# A nanobody against Mycobacteroides abscessus acylphosphatase

The target, acylphosphatase from Mycobacteroides abscessus: MSPEVRLSAWVHGHVQGVGFRWWVRSRALELGLTGYAANTRDGRVHVVARGTQVACEQLLATLNGGETPGRVDLVVDSWHEPGEPISGFSER

The starting nanobody, numbered sequentially along its chain: DVQLVESGGGLVQPGGSLRLSCAASESIIKFHSMAWYRQGPGEQRELVAVINFPGGTLYADSVKGRFTISRDNAKNMVYLLMSNLRPEDTAVYYCNRRSGAPWGQGTQVTVSS

Structure prediction before any mutation:
């Protein structure tokens, strides 16, 4: 059994109002992840993804990979127990 | 099974420098942010510095300008260069992939005249 995890990634940069959350959702769905991408008041995007560690690591690599809408200056990740199941992957 | 080993601590005078090392497996370090935390006597563990896999960094306000976190992804190493040390920096320092438990043994830093 491959245990699930929850990735919490805080994305700094020019990432609001540029299609970033839509782009993240698309990548997450391709990886079979659930969760959300949310704008924060301080201009960051908070990405929460639940799934296998490998799939979450792949999403994280994509966030750092230079292919995003806008400009990602810094991604700070933390890792948690999966918590409550999350349905789908939404923009918030 | 211990996947992180902190080292490099010791006794140093105020104003001195130390470099801490964290040896980790590729499975822990690849793609992940790594962080140094510290815990002083009778205190809660606090975040000191973070470095993400590409090399981006964040620091606690109390250490900005004095501490530098770095990583060598080829060697699976994370470092904390501590300069201009103060008695308040006395603590056990821990390396972690920002996942909480399990914690390593840590490395003791003591700043004392």
């Amino acid at each position: 059994m491959s245990p699930e995890v929850r990735l919490s990634a805080w994305v700094h940069g020019h990432v609001q109002g540029v299609g970033f959350r839509w782009w993240v959702r698309s990548r997450a769905l391709e990886l079979g992840l659930t969760g959300y991408a949310a704008n924060t008041r301080d201009g960051r995007v908070h990405v929460v993804a639940r799934g296998t560690q490998v799939a979450c690591e792949q999403l994280l690599a994509t966030l750092n990979g230079g292919e995003t809408p806008g400009r990602v200056d810094l991604v700070v990740d933390s890792w948690h127990e999966p918590g409550e199941p999350i349905s789908g992957f939404s923009e918030r | 099974d211990v996947q992180l080993v902190e080292s490099g601590g010791g006794l140093v005078q105020p104003g001195g420098s130390l470099r801490l090392s964290c040896a980790a497996s590729e499975s822990i370090i690849k793609f992940h942010s790594m962080a140094w935390y510290r815990q002083g006597p009778g205190e809660q563990r606090e975040l000191v510095a973070v470095i993400n896999f590409p090399g981006g960094t964040l620091y606690a306000d109390s250490v900005k300008g004095r501490f530098t976190i770095s990583r060598d992804n080829a060697k699976n190493m994370v470092y904390l260069l501590m300069s201009n040390l103060r008695p308040e920096d006395t603590a056990v320092y821990y390396c972690n992939r920002r996942s909480g438990a399990p914690w390593g043994q840590g490395t003791q830093v003591t700043v004392s005249s």

Every structure and change in binding described here is predicted, not measured.

## The CDR loops around target W79 and N64

The first design is F53T/S99E/G100E. Binder F53 in CDR2 and G100 in CDR3 have no lasting contact with the target, and S99 only grazes target W79. Flag on these swaps: a large predicted affinity loss. The complex cannot be modelled reliably, so contacts offer no explanation, and the starting nanobody remains the best design so far.

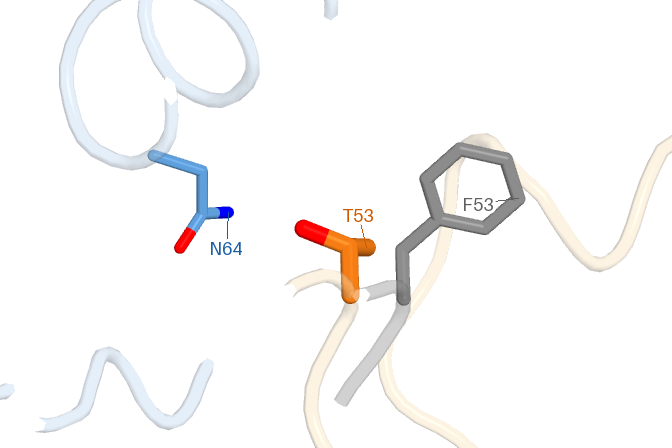
F53T near target N64, laid onto the earlier pose, with the old side chain gray, the new one orange and target residues blue. The close-ups each come from a single predicted structure, whose polar contacts are dashed; the text goes by what most predictions agree on, which may be fewer bonds.

Next comes H32Y/P54R/S99E. Binder H32 in CDR1 hydrogen-bonds to target E57 and W79 and lies against W79, while P54 rests on target N64. With these in the binder, it is likely far poorer than the start. No dependable binding mode emerges. The larger tyrosine may not reproduce the histidine's bonds, but any of the swaps could be responsible.

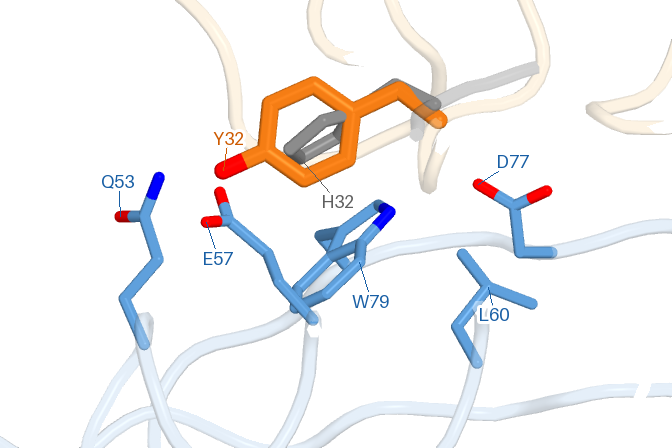
H32Y laid onto the earlier pose, with target E57, D77 and W79.

H32Y/S99E changes the same two binder residues beside target W79 and leaves the proline alone. With this pair in place, the target is predicted to be engaged far worse than by the start. The placement is again uncertain, so P54R is not needed to produce such a loss.

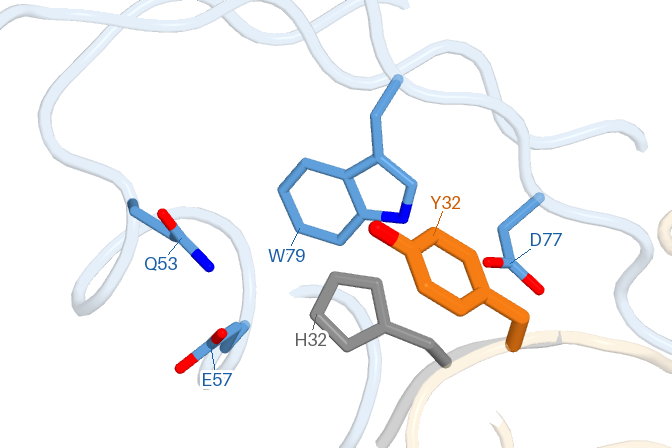
H32Y with target Q53, E57, D77 and W79.

F53T/P54R confines the changes to CDR2, replacing the unengaged phenylalanine and the proline against target N64. Flag on the pair: affinity is predicted to fall steeply. There is no reliable complex to inspect. Removing an aromatic ring and a rigid proline together may alter the loop's shape, and the start is kept.

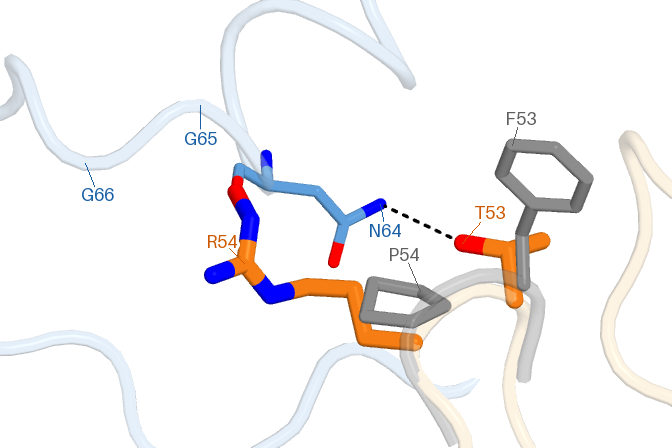
P54R and F53T with target N64, G65 and G66.

## The target strand from L74 to H80

In K30R/R98Y/S99E, binder K30 has no regular partner and S99 skims target W79. Binder R98 lies across target V76 and S78, bonds to the backbone of D77 and pairs backbone to backbone with W79. This is likely a better binder than the start, and all three swaps are carried forward.

Y98 keeps only the V76 contact, while E99 rests against target S78 and hydrogen-bonds to it. R30 stays unengaged. Binder S33 gains packing with target D77, and H32 loses its bond to W79. An aromatic ring over valine and a carboxylate beside a hydroxyl are both plausible matches, though no swap is isolated. S99E, present in earlier losses, is evidently tolerated in this company.

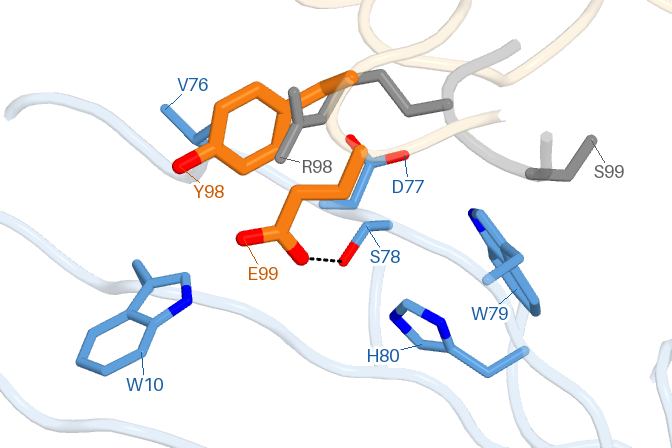
R98Y and S99E with target W10, V76, S78 and W79.

T57V/L58Y/Y98W builds on that design. Binder T57 brushes target L74, L58 sits against H12 and L74, and Y98 covers V76. With these swaps in place, modelled engagement is far worse than for the best design so far. No trustworthy pose results. Enlarging both 58 and 98 may crowd the interface, but there are no contacts to confirm it.

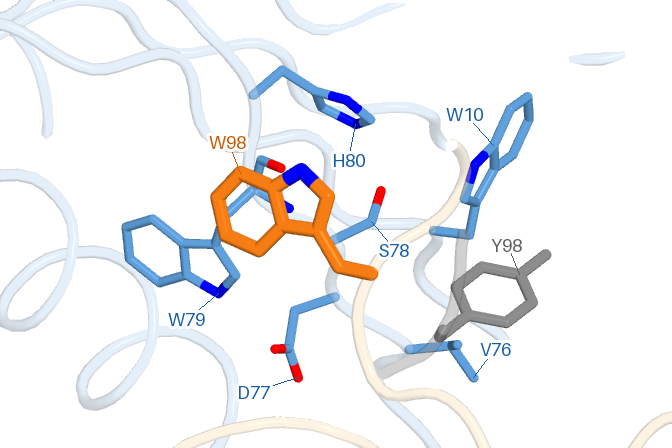
Y98W laid onto the earlier pose, with target W10, V76 and S78.

S33I/G56P/T57E replaces binder S33, which lies against target D77 and hydrogen-bonds with its backbone and side chain. Binder G56 and T57 only skirt target L74. Flag on this set: a large computed loss of affinity. The binder has no clear placement. Isoleucine lacks serine's hydroxyl and proline restricts a backbone that glycine leaves flexible, so either could contribute.

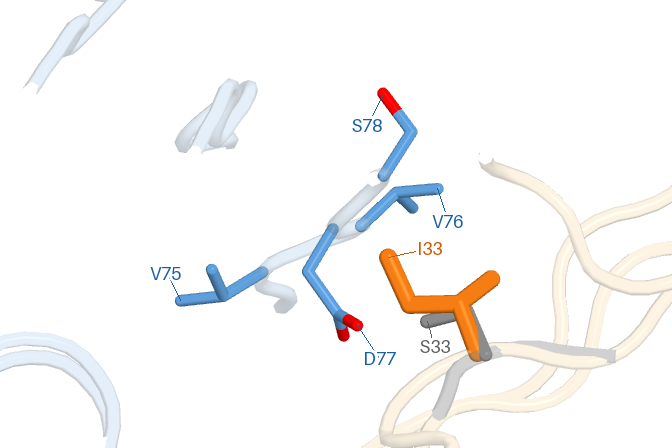
S33I laid onto the earlier pose, with target V75 through S78.

P54Y/L58S/Y98T alters binder P54, now only just reaching target N64, along with L58 on target H12 and L74 and Y98 on V76. The result is likely a much poorer binder than the best design so far. Y54 meets target A61 and N64, and T98 keeps V76 while bonding to the D77 backbone. S58, however, loses H12 and scarcely reaches L74. The new contacts may not repay the nonpolar surface given up at 58 and 98.

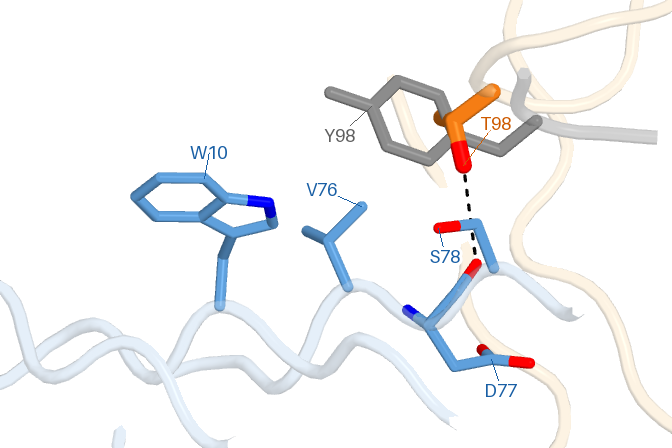
Y98T with target W10, V76, D77 and S78.

H32G/G56S/L58I changes binder H32 on target W79, G56 at the fringe of L74, and L58 on H12 and L74. With these in place, the target is predicted to be held far less well. The binder shifts: G32 only grazes target D77 through W79, I58 keeps L74 but not H12, and E99 leaves S78. Binder S56 and N52 bond to target N64, and S33 trades packing on D77 for V76 and a backbone pairing with D77. Lost side-chain packing may outweigh the added hydrogen bonds.

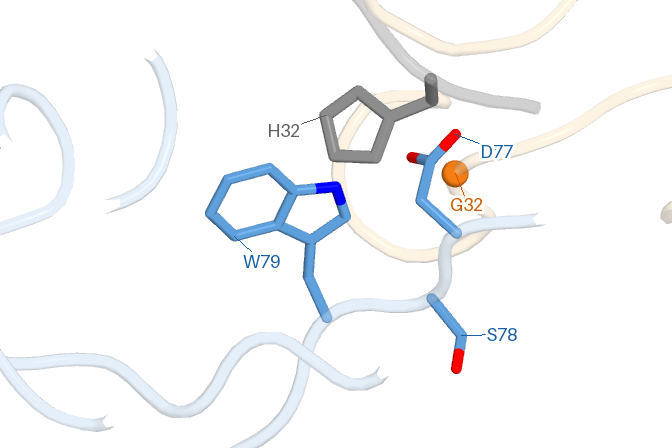
H32G with target D77, S78 and W79.

P54L/G56M/L58V stays within CDR2, where binder P54 and G56 lightly touch target N64 and L74 respectively, and L58 leans on H12 and L74. Flag on these swaps: predicted affinity drops sharply. The modelled complex is too uncertain to explain why. Every swap at 58 so far belongs to a large loss, though always alongside other changes.

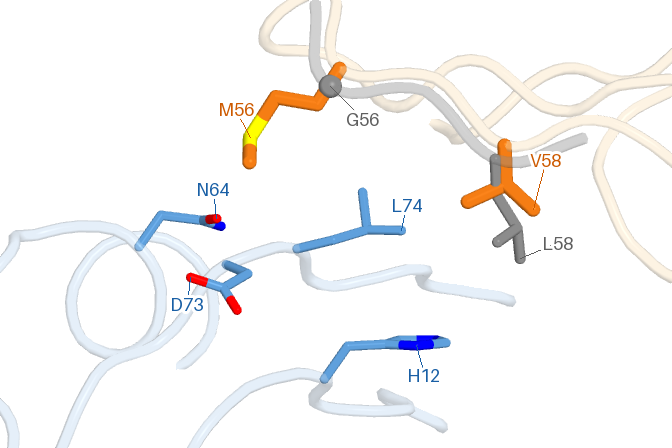
L58V and G56M with target H12, N64, D73 and L74.

## The binder loops facing target D77 to H80

H32Y/G100E replaces binder H32, which rests on target W79, and G100, which has no consistent contact. With this pair, the binder is likely far poorer than the best design so far, still K30R/R98Y/S99E. Y32 continues to lie on W79 and E100 finds no partner, so the contacts do not explain the loss.

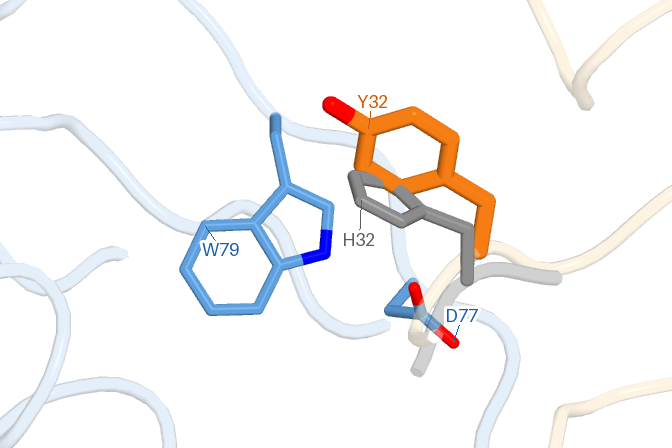
H32Y with target D77 and W79.

H32Y/F53T/G100E makes the same swaps at the W79-facing histidine and the free glycine, and also replaces binder F53, which still has no stable contact. With all three in place, the target is predicted to be engaged better, and this becomes the best design so far.

The binder settles into a different pose. T53 lies against target D77 and hydrogen-bonds to it through both backbone and side chain. Y32 moves onto target H80, which E100 just reaches. Binder F31 pairs its backbone with target W79. Binder S33 gives up its contacts with the D77 side chain, pairing with that residue's backbone and meeting V76 instead.

Only F53T separates this design from the previous one, so it makes the difference in this background. A small hydroxyl-bearing residue probably suits the aspartate and lets CDR1 line up along the target strand. Its presence in earlier losses suggests that the benefit depends on the other swaps.

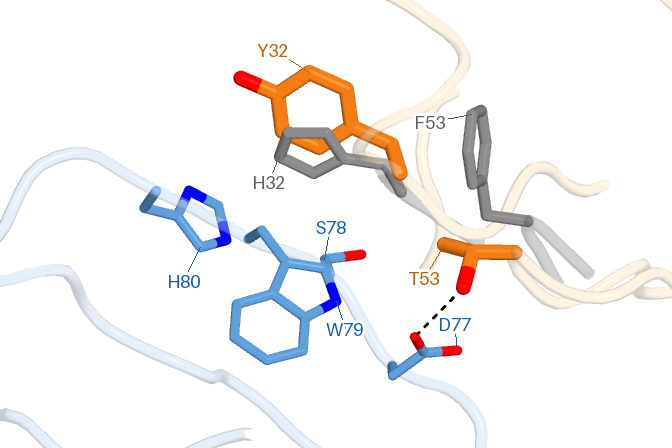
H32Y and F53T with target D77 through H80, the old binder laid onto the new pose.

T53I/E99S replaces binder T53, bonded to target D77, and E99, which in this pose lies on target W10 and forms a salt bridge with R44. Flag on the pair: a large expected affinity loss. No convincing complex forms in the model. Isoleucine cannot donate a side-chain hydrogen bond and serine cannot form a salt bridge, so both swaps remove plausible polar anchors.

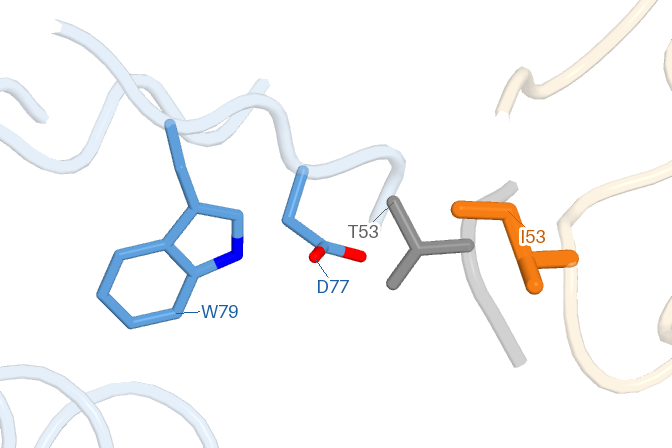
T53I with target D77 and W79.

Y32L/T53M puts nonpolar chains in place of binder Y32 on target H80 and T53 on D77. This is likely a far weaker binder than the best design so far. L32 has no lasting contact and M53 only brushes D77. The backbone pairings of binder F31 and S33 disappear, as does the S33 contact with target V76. Binder V50 and Y98 gain contacts with target L74 and H12 respectively, apparently too little to compensate. Positions 32 and 53 may together hold CDR1 against the strand.

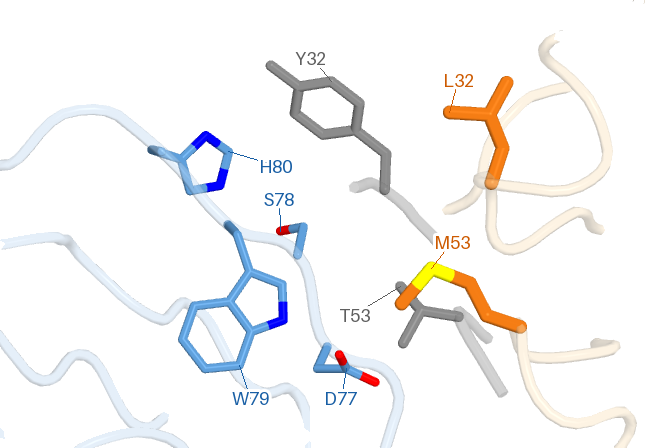
T53M and Y32L with target D77 through H80.

N52V/T57E changes binder N52, which hydrogen-bonds to the backbone of target V75, and T57, at the edge of L74. With these in place, computed engagement is far worse than for the best design so far. The pose is unresolved. Valine cannot supply the amide's bond, and glutamate brings charge near a leucine; their separate effects are unknown.

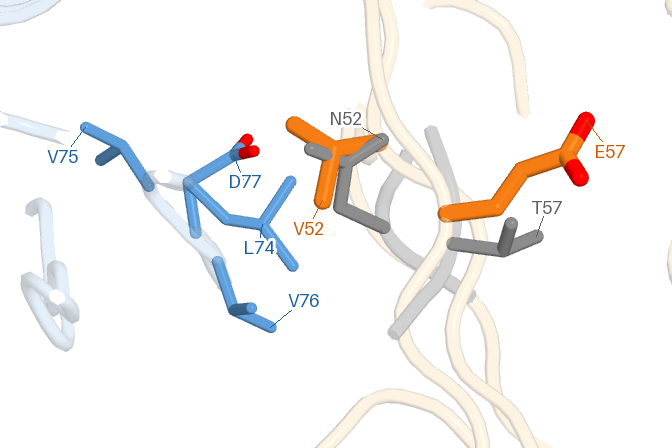
N52V and T57E with target L74 through D77.

Y32F/L58P removes the hydroxyl from binder Y32, on target H80, and replaces L58, on H12 and L74. Flag on these swaps: a steep predicted fall in affinity. The binder cannot be placed with any certainty. Proline has less reach than leucine and may distort the local backbone, so this design says little about the tyrosine hydroxyl itself.

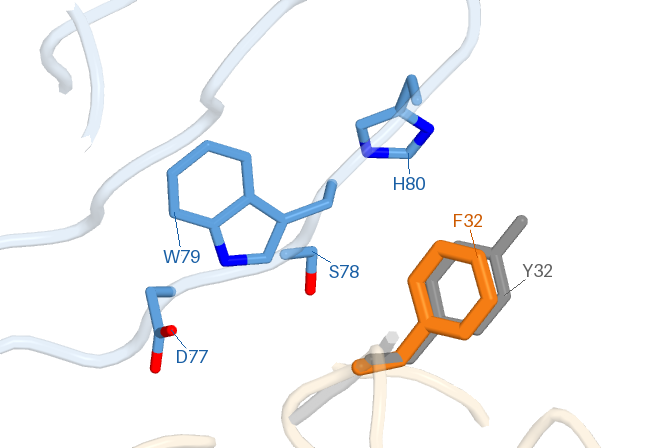
Y32F laid onto the earlier pose, with target D77 through H80.

I28N/P54R changes binder I28 in CDR1, which has no steady partner, and P54, now just within reach of target D77. This is likely a better binder than the best design so far, and both swaps are kept. Neither N28 nor R54 makes a persistent contact, so contacts do not account for the gain. An indirect effect on the loops is possible, and would fit P54R appearing in losses on the starting background.

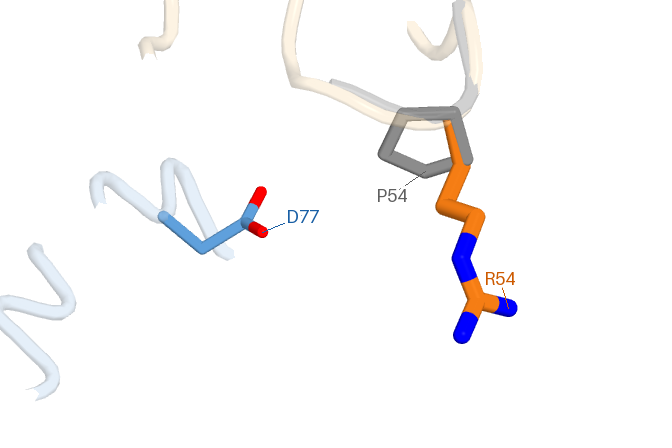
P54R with target D77.

## CDR1 and CDR3 across target H80, W10 and R44

Y32K/Y98I replaces two binder tyrosines. Y32 rests on target H80, while Y98 now covers W10 and V76 and hydrogen-bonds to H12 and R44. With these swaps in place, the target is predicted to be engaged worse than by the best design so far. K32 bonds to H80 and the W79 backbone. I98 keeps the packing but loses the hydrogen bonds, suggesting that nonpolar contact does only part of the tyrosine's job.

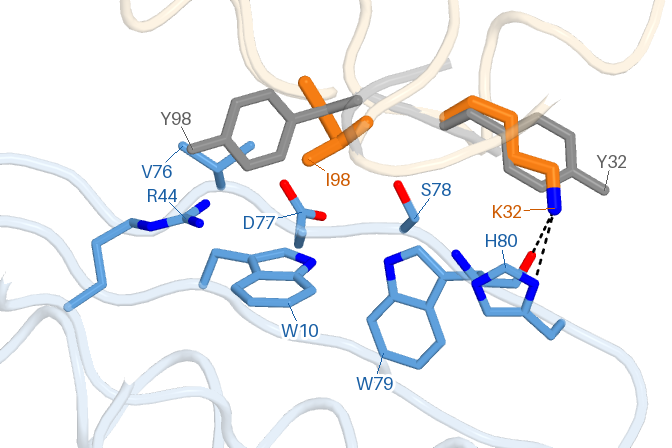
Y98I and Y32K with target W10, R44, V76, W79 and H80.

Y32S/V50I/Y98L changes the same tyrosines, with their contacts to target H80 and the W10 patch, plus binder V50 on target V76. Flag on this set: a large modelled affinity loss, so the design is not kept. S32 only grazes target D77 and S78, I50 retains V76, and L98 touches V76 alone. Binder S33 gains a bond to D77. The deeper loss may reflect leaving H80 and W10, both of which the previous design's replacements still reach.

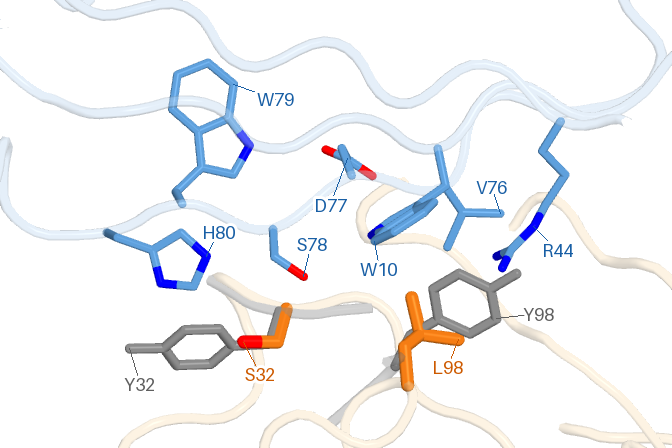
Y98L and Y32S with target W10, R44, V76, D77 and H80.

## The whole interface

The best design overall carries I28N/K30R/H32Y/F53T/P54R/R98Y/S99E/G100E. It is predicted to bind far better than the start, and its interface is modelled with confidence.

Its sequence: DVQLVESGGGLVQPGGSLRLSCAASESNIRFYSMAWYRQGPGEQRELVAVINTRGGTLYADSVKGRFTISRDNAKNMVYLLMSNLRPEDTAVYYCNRYEEAPWGQGTQVTVSS

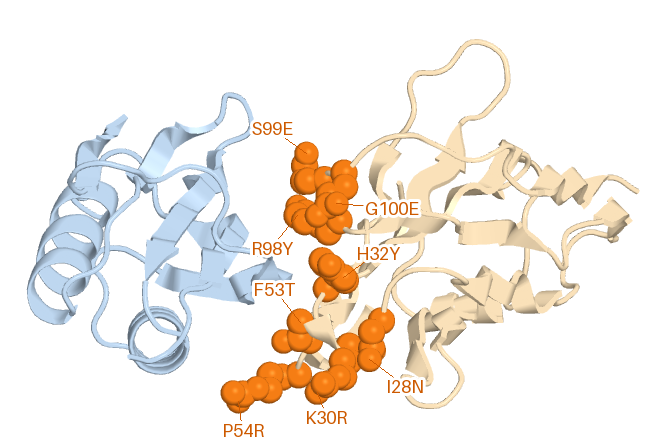
The final complex, with the target pale blue, the binder pale orange and side chains that differ from the start as orange spheres.

The predictions favor a binder that runs along the target strand from L74 to H80 and reaches across to W10, H12 and R44. Binder F31 and S33 pair their backbones with target W79 and D77, and the N52 amide bonds to the V75 backbone. At 53, the preferred side chain is a small hydrogen-bond donor, threonine, facing target D77.

Around these bonds, the models favor tyrosine at binder 32 against target H80, valine at 50 on V76, and leucine at 58 over H12 and L74. Tyrosine at 98 offers both a ring for target W10 and V76 and a hydroxyl for H12 and R44. Glutamate at 99 supplies the negative charge opposite R44.

The predictions argue against nonpolar replacements at binder 33, 52 and 53, against replacing L58, and against trading the tyrosines for small or aliphatic residues. Most of that evidence comes from combined swaps, and context matters: H32Y, F53T, P54R, S99E and G100E all appear in predicted losses as well as in the best design.